The target is a MaoC/PaaZ C-terminal domain-containing protein from Micrococcales.

Target sequence: MTTAPLRTPANTPELVPGASIGDWTRETGLDTWNRFAAVNDEFVPIHMDADAGRAAGMPGAFGQGNLLVSYLHAAVRNWMGESGRILEVSAQFRKPNTKGSITAGGTIIEVTGTDAGTEVLLELWLRDAAGADLAPGTARVLFA

Starting binder sequence: PRLILRADEDGSVTDDPDVPVTVDFSDVPGEPAEIEVVIRMKDDRYFRLGLRLLKDALDEIRARGVIVLF

Modelled complex:
Amino acid sequence: MTTAPLRTPANTPELVPGASIGDWTRETGLDTWNRFAAVNDEFVPIHMDADAGRAAGMPGAFGQGNLLVSYLHAAVRNWMGESGRILEVSAQFRKPNTKGSITAGGTIIEVTGTDAGTEVLLELWLRDAAGADLAPGTARVLFA
Amino acid sequence: PRLILRADEDGSVTDDPDVPVTVDFSDVPGEPAEIEVVIRMKDDRYFRLGLRLLKDALDEIRARGVIVLF
Repeated sequence: MTTAPLRTPANTPELVPGASIGDWTRETGLDTWNRFAAVNDEFVPIHMDADAGRAAGMPGAFGQGNLLVSYLHAAVRNWMGESGRILEVSAQFRKPNTKGSITAGGTIIEVTGTDAGTEVLLELWLRDAAGADLAPGTARVLFA
Repeated sequence: PRLILRADEDGSVTDDPDVPVTVDFSDVPGEPAEIEVVIRMKDDRYFRLGLRLLKDALDEIRARGVIVLF
């Protein structure tokens, strides 16, 4: 005689290797980066002022590295809903964010049963409109 | 440099041996730093603390004269 099947909470994603976490897209620009500077207490002129960005060798101001990590985290949080807990986010900062559309996404690489629950390893990317990956990364999520 | 940032429950930045304290500024003088970040947290509610730790680490790297475009 089997026990009752394991119940999953509503809105729990299906946890299978190869599955996509879905696309998470935002439009970014100078107002985005100034707002983020205020919210994150991160007043670094190259991210806020076009002249400072140009003095640093860029076409103008550009997005923060913290913003890249924040978008990866947000994409994971959006996918996992209330069912998961993010334990780790990693990223390589490959290319700064410039004005335009930026899309986070990822796939499940590994699903592991543990005493604490189901641990999921994600591969992540953050792509600009040209398709360049600004911040290849990973996340570890626990579904208890 | 590889930055490992612990946003644990108490939120302290410690002398964690896994946090890289050495940045190789001599490999490519005048070139922007290559940065890899790992933020570890008890759960996603501590993510903002992780961002603060990253900001502080990047500020320190800049203070040492390293070009940081992030």

All structures and outcomes here are computational predictions, and none was measured in an assay.

## Mutant 1: F47Y/L54A/K55W

Once F47Y/L54A/K55W was in the sequence, predicted affinity was far lower than for the starting design, the first template. In that template's helix, Phe47 packed against the target's Val69, Ser70 and His73, Leu54 against its Asn66 and Phe93, and Lys55 against its Asp41 and Glu42. The mutant could not be placed reliably, and no single substitution could be blamed.

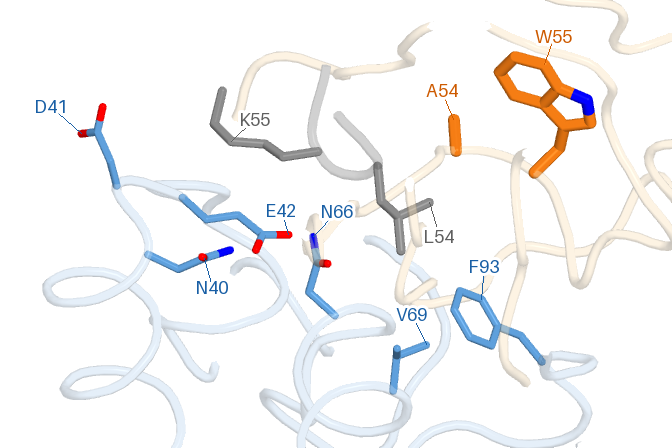
K55W and L54A overlaid on the template's pose near target Asp41, Glu42, Asn66 and Phe93, with old side chains gray, new ones orange and target residues blue. Each close-up shows one of several predicted models, with close polar atoms joined by dashes; the text counts only contacts that most of the models share.

## Mutant 2: L54Y

L54Y sharply lowered the modelled affinity and left the binding pose uncertain. The space that Leu54 filled against the target's Asn66 and Phe93 may have been unsuited to a larger, rigid ring with a polar tip.

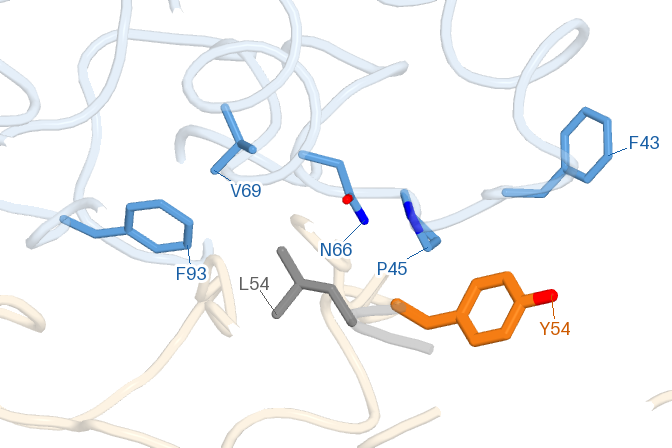
L54Y overlaid on the template's pose near target Asn66, Val69 and Phe93.

## Mutant 3: D43E/L51F/K55M

With D43E/L51F/K55M in place, the target was predicted to be engaged far worse. Phe51 kept leucine's contact with target Asn66 and also reached Phe36 and Asn40. However, Glu43 lost steady contact with target Arg85, and Met55, lacking lysine's charge, touched target Glu42 but no longer Asp41.

The binder's Lys42 and Asp44 gained hydrogen bonds to target Arg85 and His73, respectively. Meanwhile, Asp44 lost its packing and backbone bond with target Ile86, and binder Met41 came off target Leu87. These losses may have outweighed the gains.

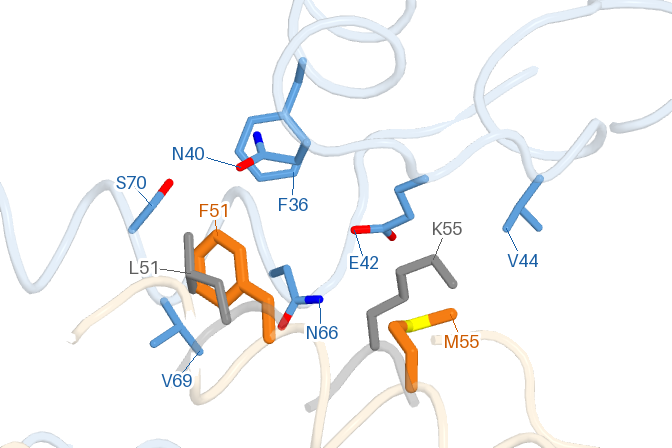
L51F and K55M near target Phe36, Asn40, Glu42 and Asn66.

## Mutant 4: I35M/D44G/L54I

Once I35M/D44G/L54I was introduced, computed affinity fell steeply, and no dependable pose emerged. In the template, Ile35 packed on target Phe93 and paired with its backbone, while Asp44 formed a salt bridge with target Arg77. Glycine cannot form that bridge, though the changes at 35 and 54, both beside Phe93, could also have contributed.

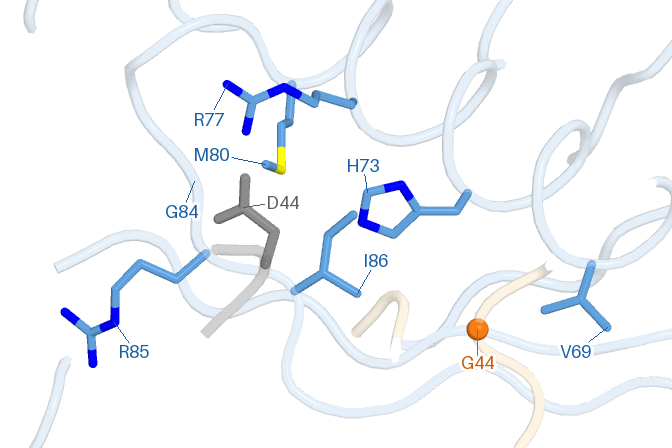
D44G overlaid on the template's pose near target His73, Arg77 and Ile86.

## Mutant 5: E36D

E36D raised the predicted affinity. On the binder's third strand, Glu36 had rested against target Gln92, whereas Asp36 formed a salt bridge with target Arg94. The backbone of binder Ile35 also gained a hydrogen bond to Arg94, and binder Ile39 packed against target Val69. Shortening the side chain by one carbon probably positioned the same charge better. This mutant became the template.

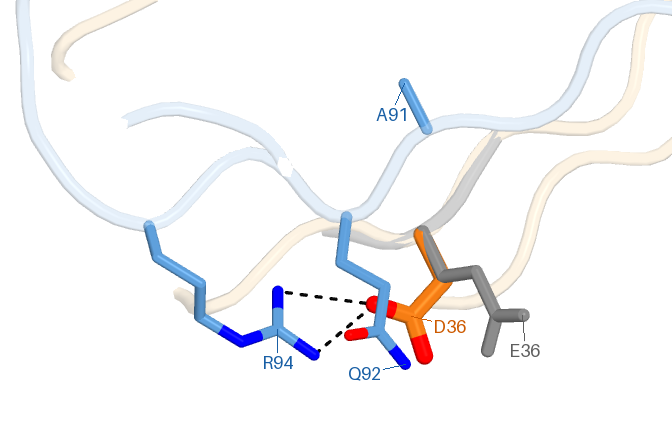
E36D near target Ala91, Gln92 and Arg94.

## Mutant 6: L54Q

With L54Q in place, modelled binding was far weaker than the template's, and the pose was unresolved. Glutamine is close to leucine in size but offers a polar amide to the target's Asn66 and Phe93. Taken with L54Y, this suggested that the site favored both leucine's shape and its nonpolar character.

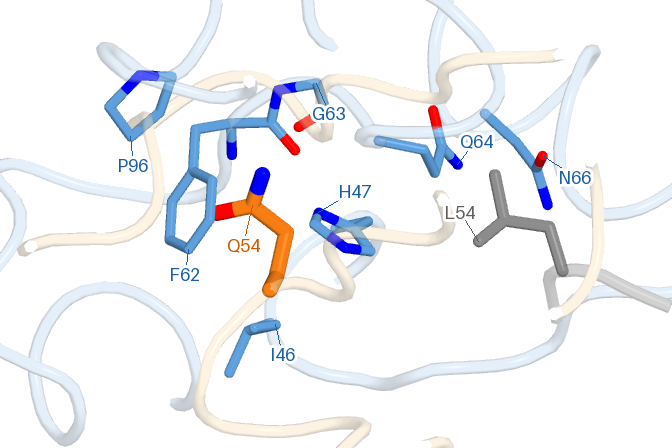
L54Q overlaid on the template's pose near target His47, Gln64 and Asn66.

## Mutant 7: L69N

Once L69N was in the sequence, predicted affinity was essentially unchanged. Leu69, in the binder's terminal loop, had packed on target Phe62, while Asn69 only grazed the target's Ile46, Ala56, Phe62 and Pro96. Binder Asp36 gained contact with target Gln92, but binder Ile39 left target Val69 and binder Leu51 lost a hydrogen bond to target Asn66. Packing at 69 apparently contributed little, and the template was kept.

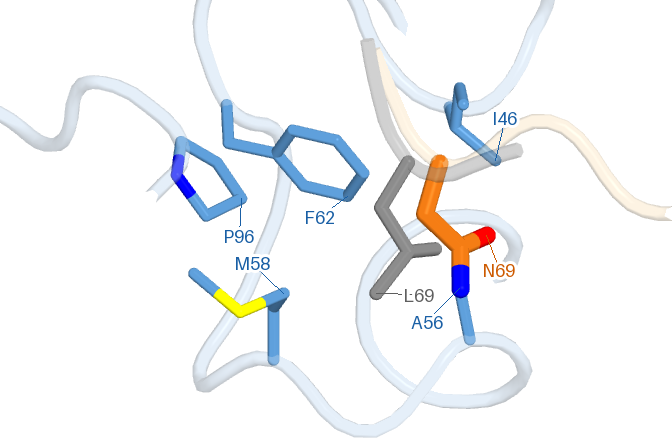
L69N near target Ile46, Ala56, Phe62 and Pro96.

## Mutant 8: D43A

D43A greatly lowered the computed affinity, leaving no trustworthy pose. Asp43 lay in the loop between the binder's strand and helix, against target Arg85. Alanine removed a negative charge beside that arginine, along with a side chain that often stabilizes turns. Either loss could have mattered.

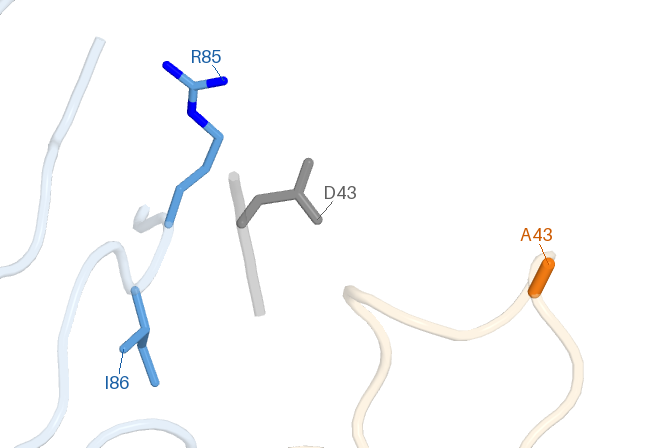
D43A overlaid on the template's pose near target Arg85 and Ile86.

## Mutant 9: D43P

With D43P in place, predicted engagement was far worse, and the complex could not be modelled with confidence. Proline restricts the backbone and, like alanine, offers no charge to target Arg85. Since glutamate had also lost this contact, albeit in a triple mutant, aspartate's short reach may have mattered alongside its charge.

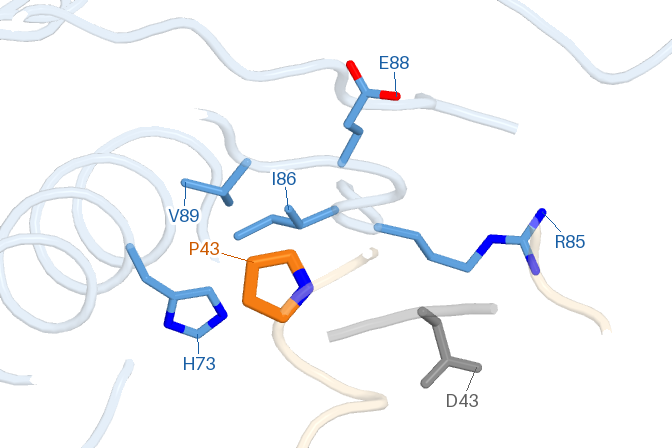
D43P overlaid on the template's pose near target His73, Arg85 and Ile86.

## Mutant 10: F47K

Once F47K was introduced, expected affinity dropped sharply and the pose became uncertain. Phe47 had laid its ring against the target helix bearing Val69, Ser70 and His73. A flexible, charged lysine probably could not replace that broad nonpolar face.

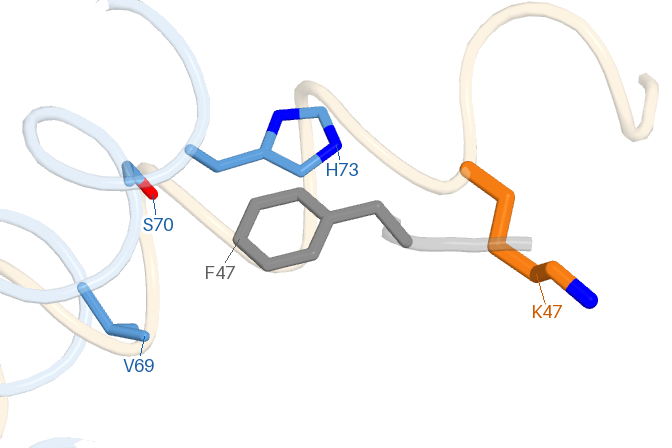
F47K overlaid on the template's pose near target Val69, Ser70 and His73.

## Mutant 11: I39R/R40Y/F47L

I39R/R40Y/F47L lowered the modelled affinity a great deal, with no reliable placement on the target. Arg39 put a charge where isoleucine had packed on target Val69, Tyr40 could not keep arginine's salt bridge to target Glu88, and Leu47 lacked the aromatic ring. Any of these could have been responsible.

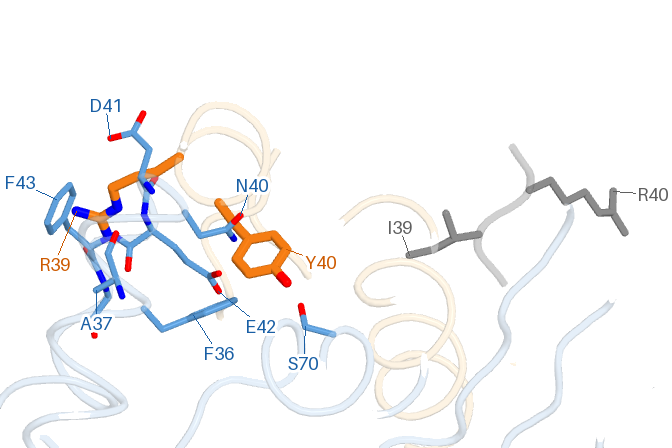
I39R and R40Y overlaid on the template's pose, with target Phe36, Asn40, Asp41 and Glu42 among the residues drawn.

## Mutant 12: E34D/I35K/D44G

With E34D/I35K/D44G in place, predicted binding was far poorer and no convincing pose was found. The substitutions shortened Glu34, which had touched target Arg94, replaced nonpolar Ile35 with a charge beside target Phe93, and removed Asp44's bridge to target Arg77. D44G had now appeared in two much weaker predictions, but never alone.

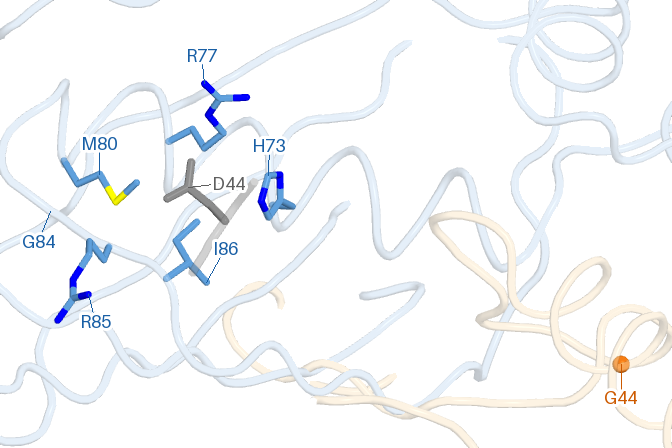
D44G overlaid on the template's pose near target Arg77, Met80 and Ile86.

## Mutant 13: I39T

Once I39T was in the sequence, computed affinity was much lower and the pose was ill-defined. Ile39 had paired with the backbone of target Val89 and packed on target Val69. Threonine suits a strand too, so its smaller, more polar side chain was the likelier cause, whether at the interface or within the binder's fold.

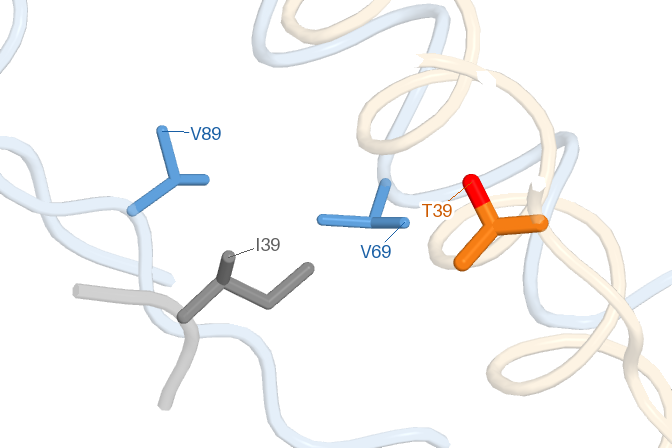
I39T overlaid on the template's pose near target Val69 and Val89.

## Mutant 14: I35L/V37A/F47V

I35L/V37A/F47V steeply lowered the predicted affinity, and the binder had no settled pose. Ile35 and Val37 had both packed on target Phe93 while pairing with the target's strand. All three replacements were nonpolar, but those at 37 and 47 were smaller, suggesting that hydrophobicity without the matching shape was insufficient.

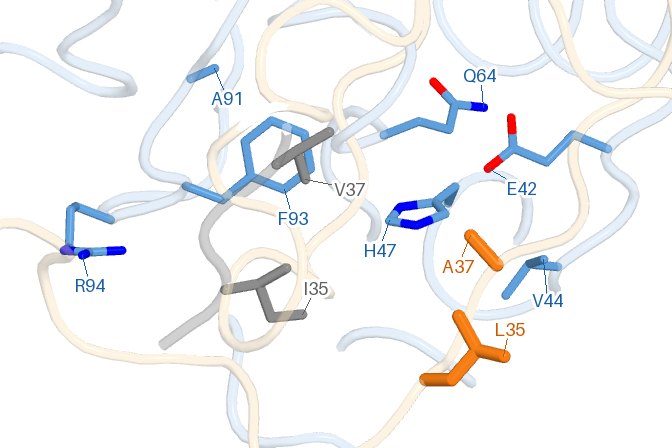
I35L and V37A overlaid on the template's pose near target Ala91, Phe93 and Arg94.

## Mutant 15: T14S/P20E/Y46F

With T14S/P20E/Y46F in place, the target was predicted to be engaged far better, and this mutant became the template. None of these positions, in a loop, the second strand and the helix respectively, touched the target steadily before or after. Binder Lys42 gained a backbone hydrogen bond to target Arg85, but it had done so in mutant 3 too. The contacts did not explain the gain, which may have come through the binder's own fold.

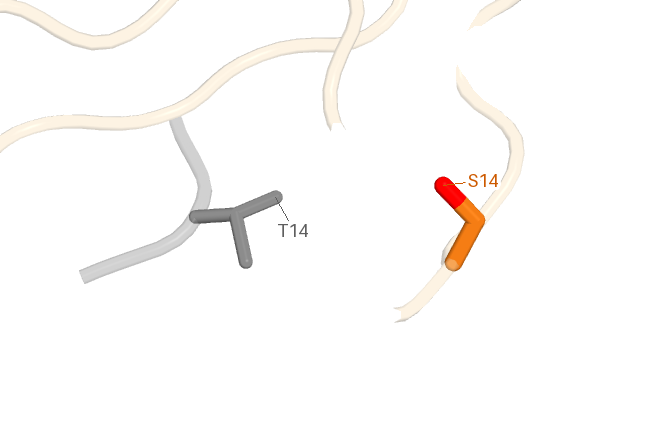
T14S, with the old binder overlaid on the new pose and no target residue close enough to draw.

## Mutant 16: L69I

Once L69I was introduced, predicted affinity stayed about the same. Ile69 kept the contact with target Phe62 and added Pro96, while binder Glu34 lost contact with target Arg94. As with asparagine, the position seemed tolerant, and the template was kept.

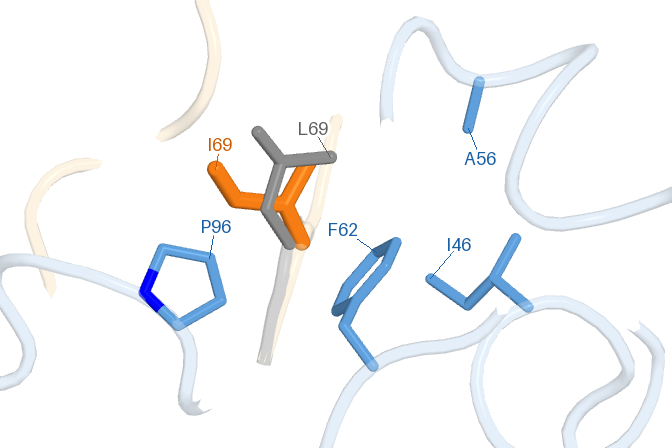
L69I near target Ile46, Ala56, Phe62 and Pro96.

## What the predictions favored

The best design was mutant 15, carrying T14S/P20E/E36D/Y46F. Its interface was modelled with confidence, and its predicted affinity was far above that of the starting design.

Final binder sequence: PRLILRADEDGSVSDDPDVEVTVDFSDVPGEPAEIDVVIRMKDDRFFRLGLRLLKDALDEIRARGVIVLF

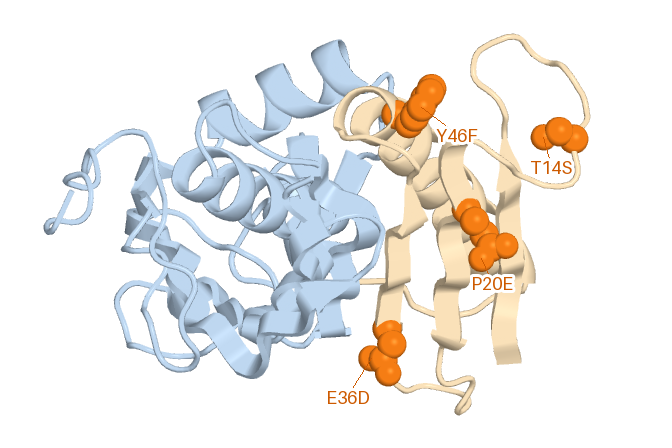
The final complex, with the target pale blue, the binder pale orange and side chains that differ from the start as orange spheres.

The predictions favored a binder strand whose residues 35, 37, 39 and 41 paired with the backbone of target Phe93, Ala91, Val89 and Leu87. Nonpolar side chains belonged here, with Ile35 and Val37 on target Phe93 and Ile39 on target Val69. Charges complemented the target: Asp36, preferred over glutamate, met Arg94, Arg40 met Glu88, Asp43 lay beside Arg85, and Asp44 met Arg77. Positions 35, 37, 40 and 44 were changed only in combinations, so their individual importance remained uncertain.

On the helix, the models favored aromatic Phe47 against target Ser70 and His73, and Leu54 against target Asn66 and Phe93. Binder Phe70 packed broadly around target Phe93 but was never varied, while position 69 accepted both polar and nonpolar residues. Ser14, Glu20 and Phe46 were favored as a set, despite making no steady target contact. The clearest changes to avoid, by these predictions, were polar replacements at 39, 47 or 54, and alanine or proline in place of Asp43.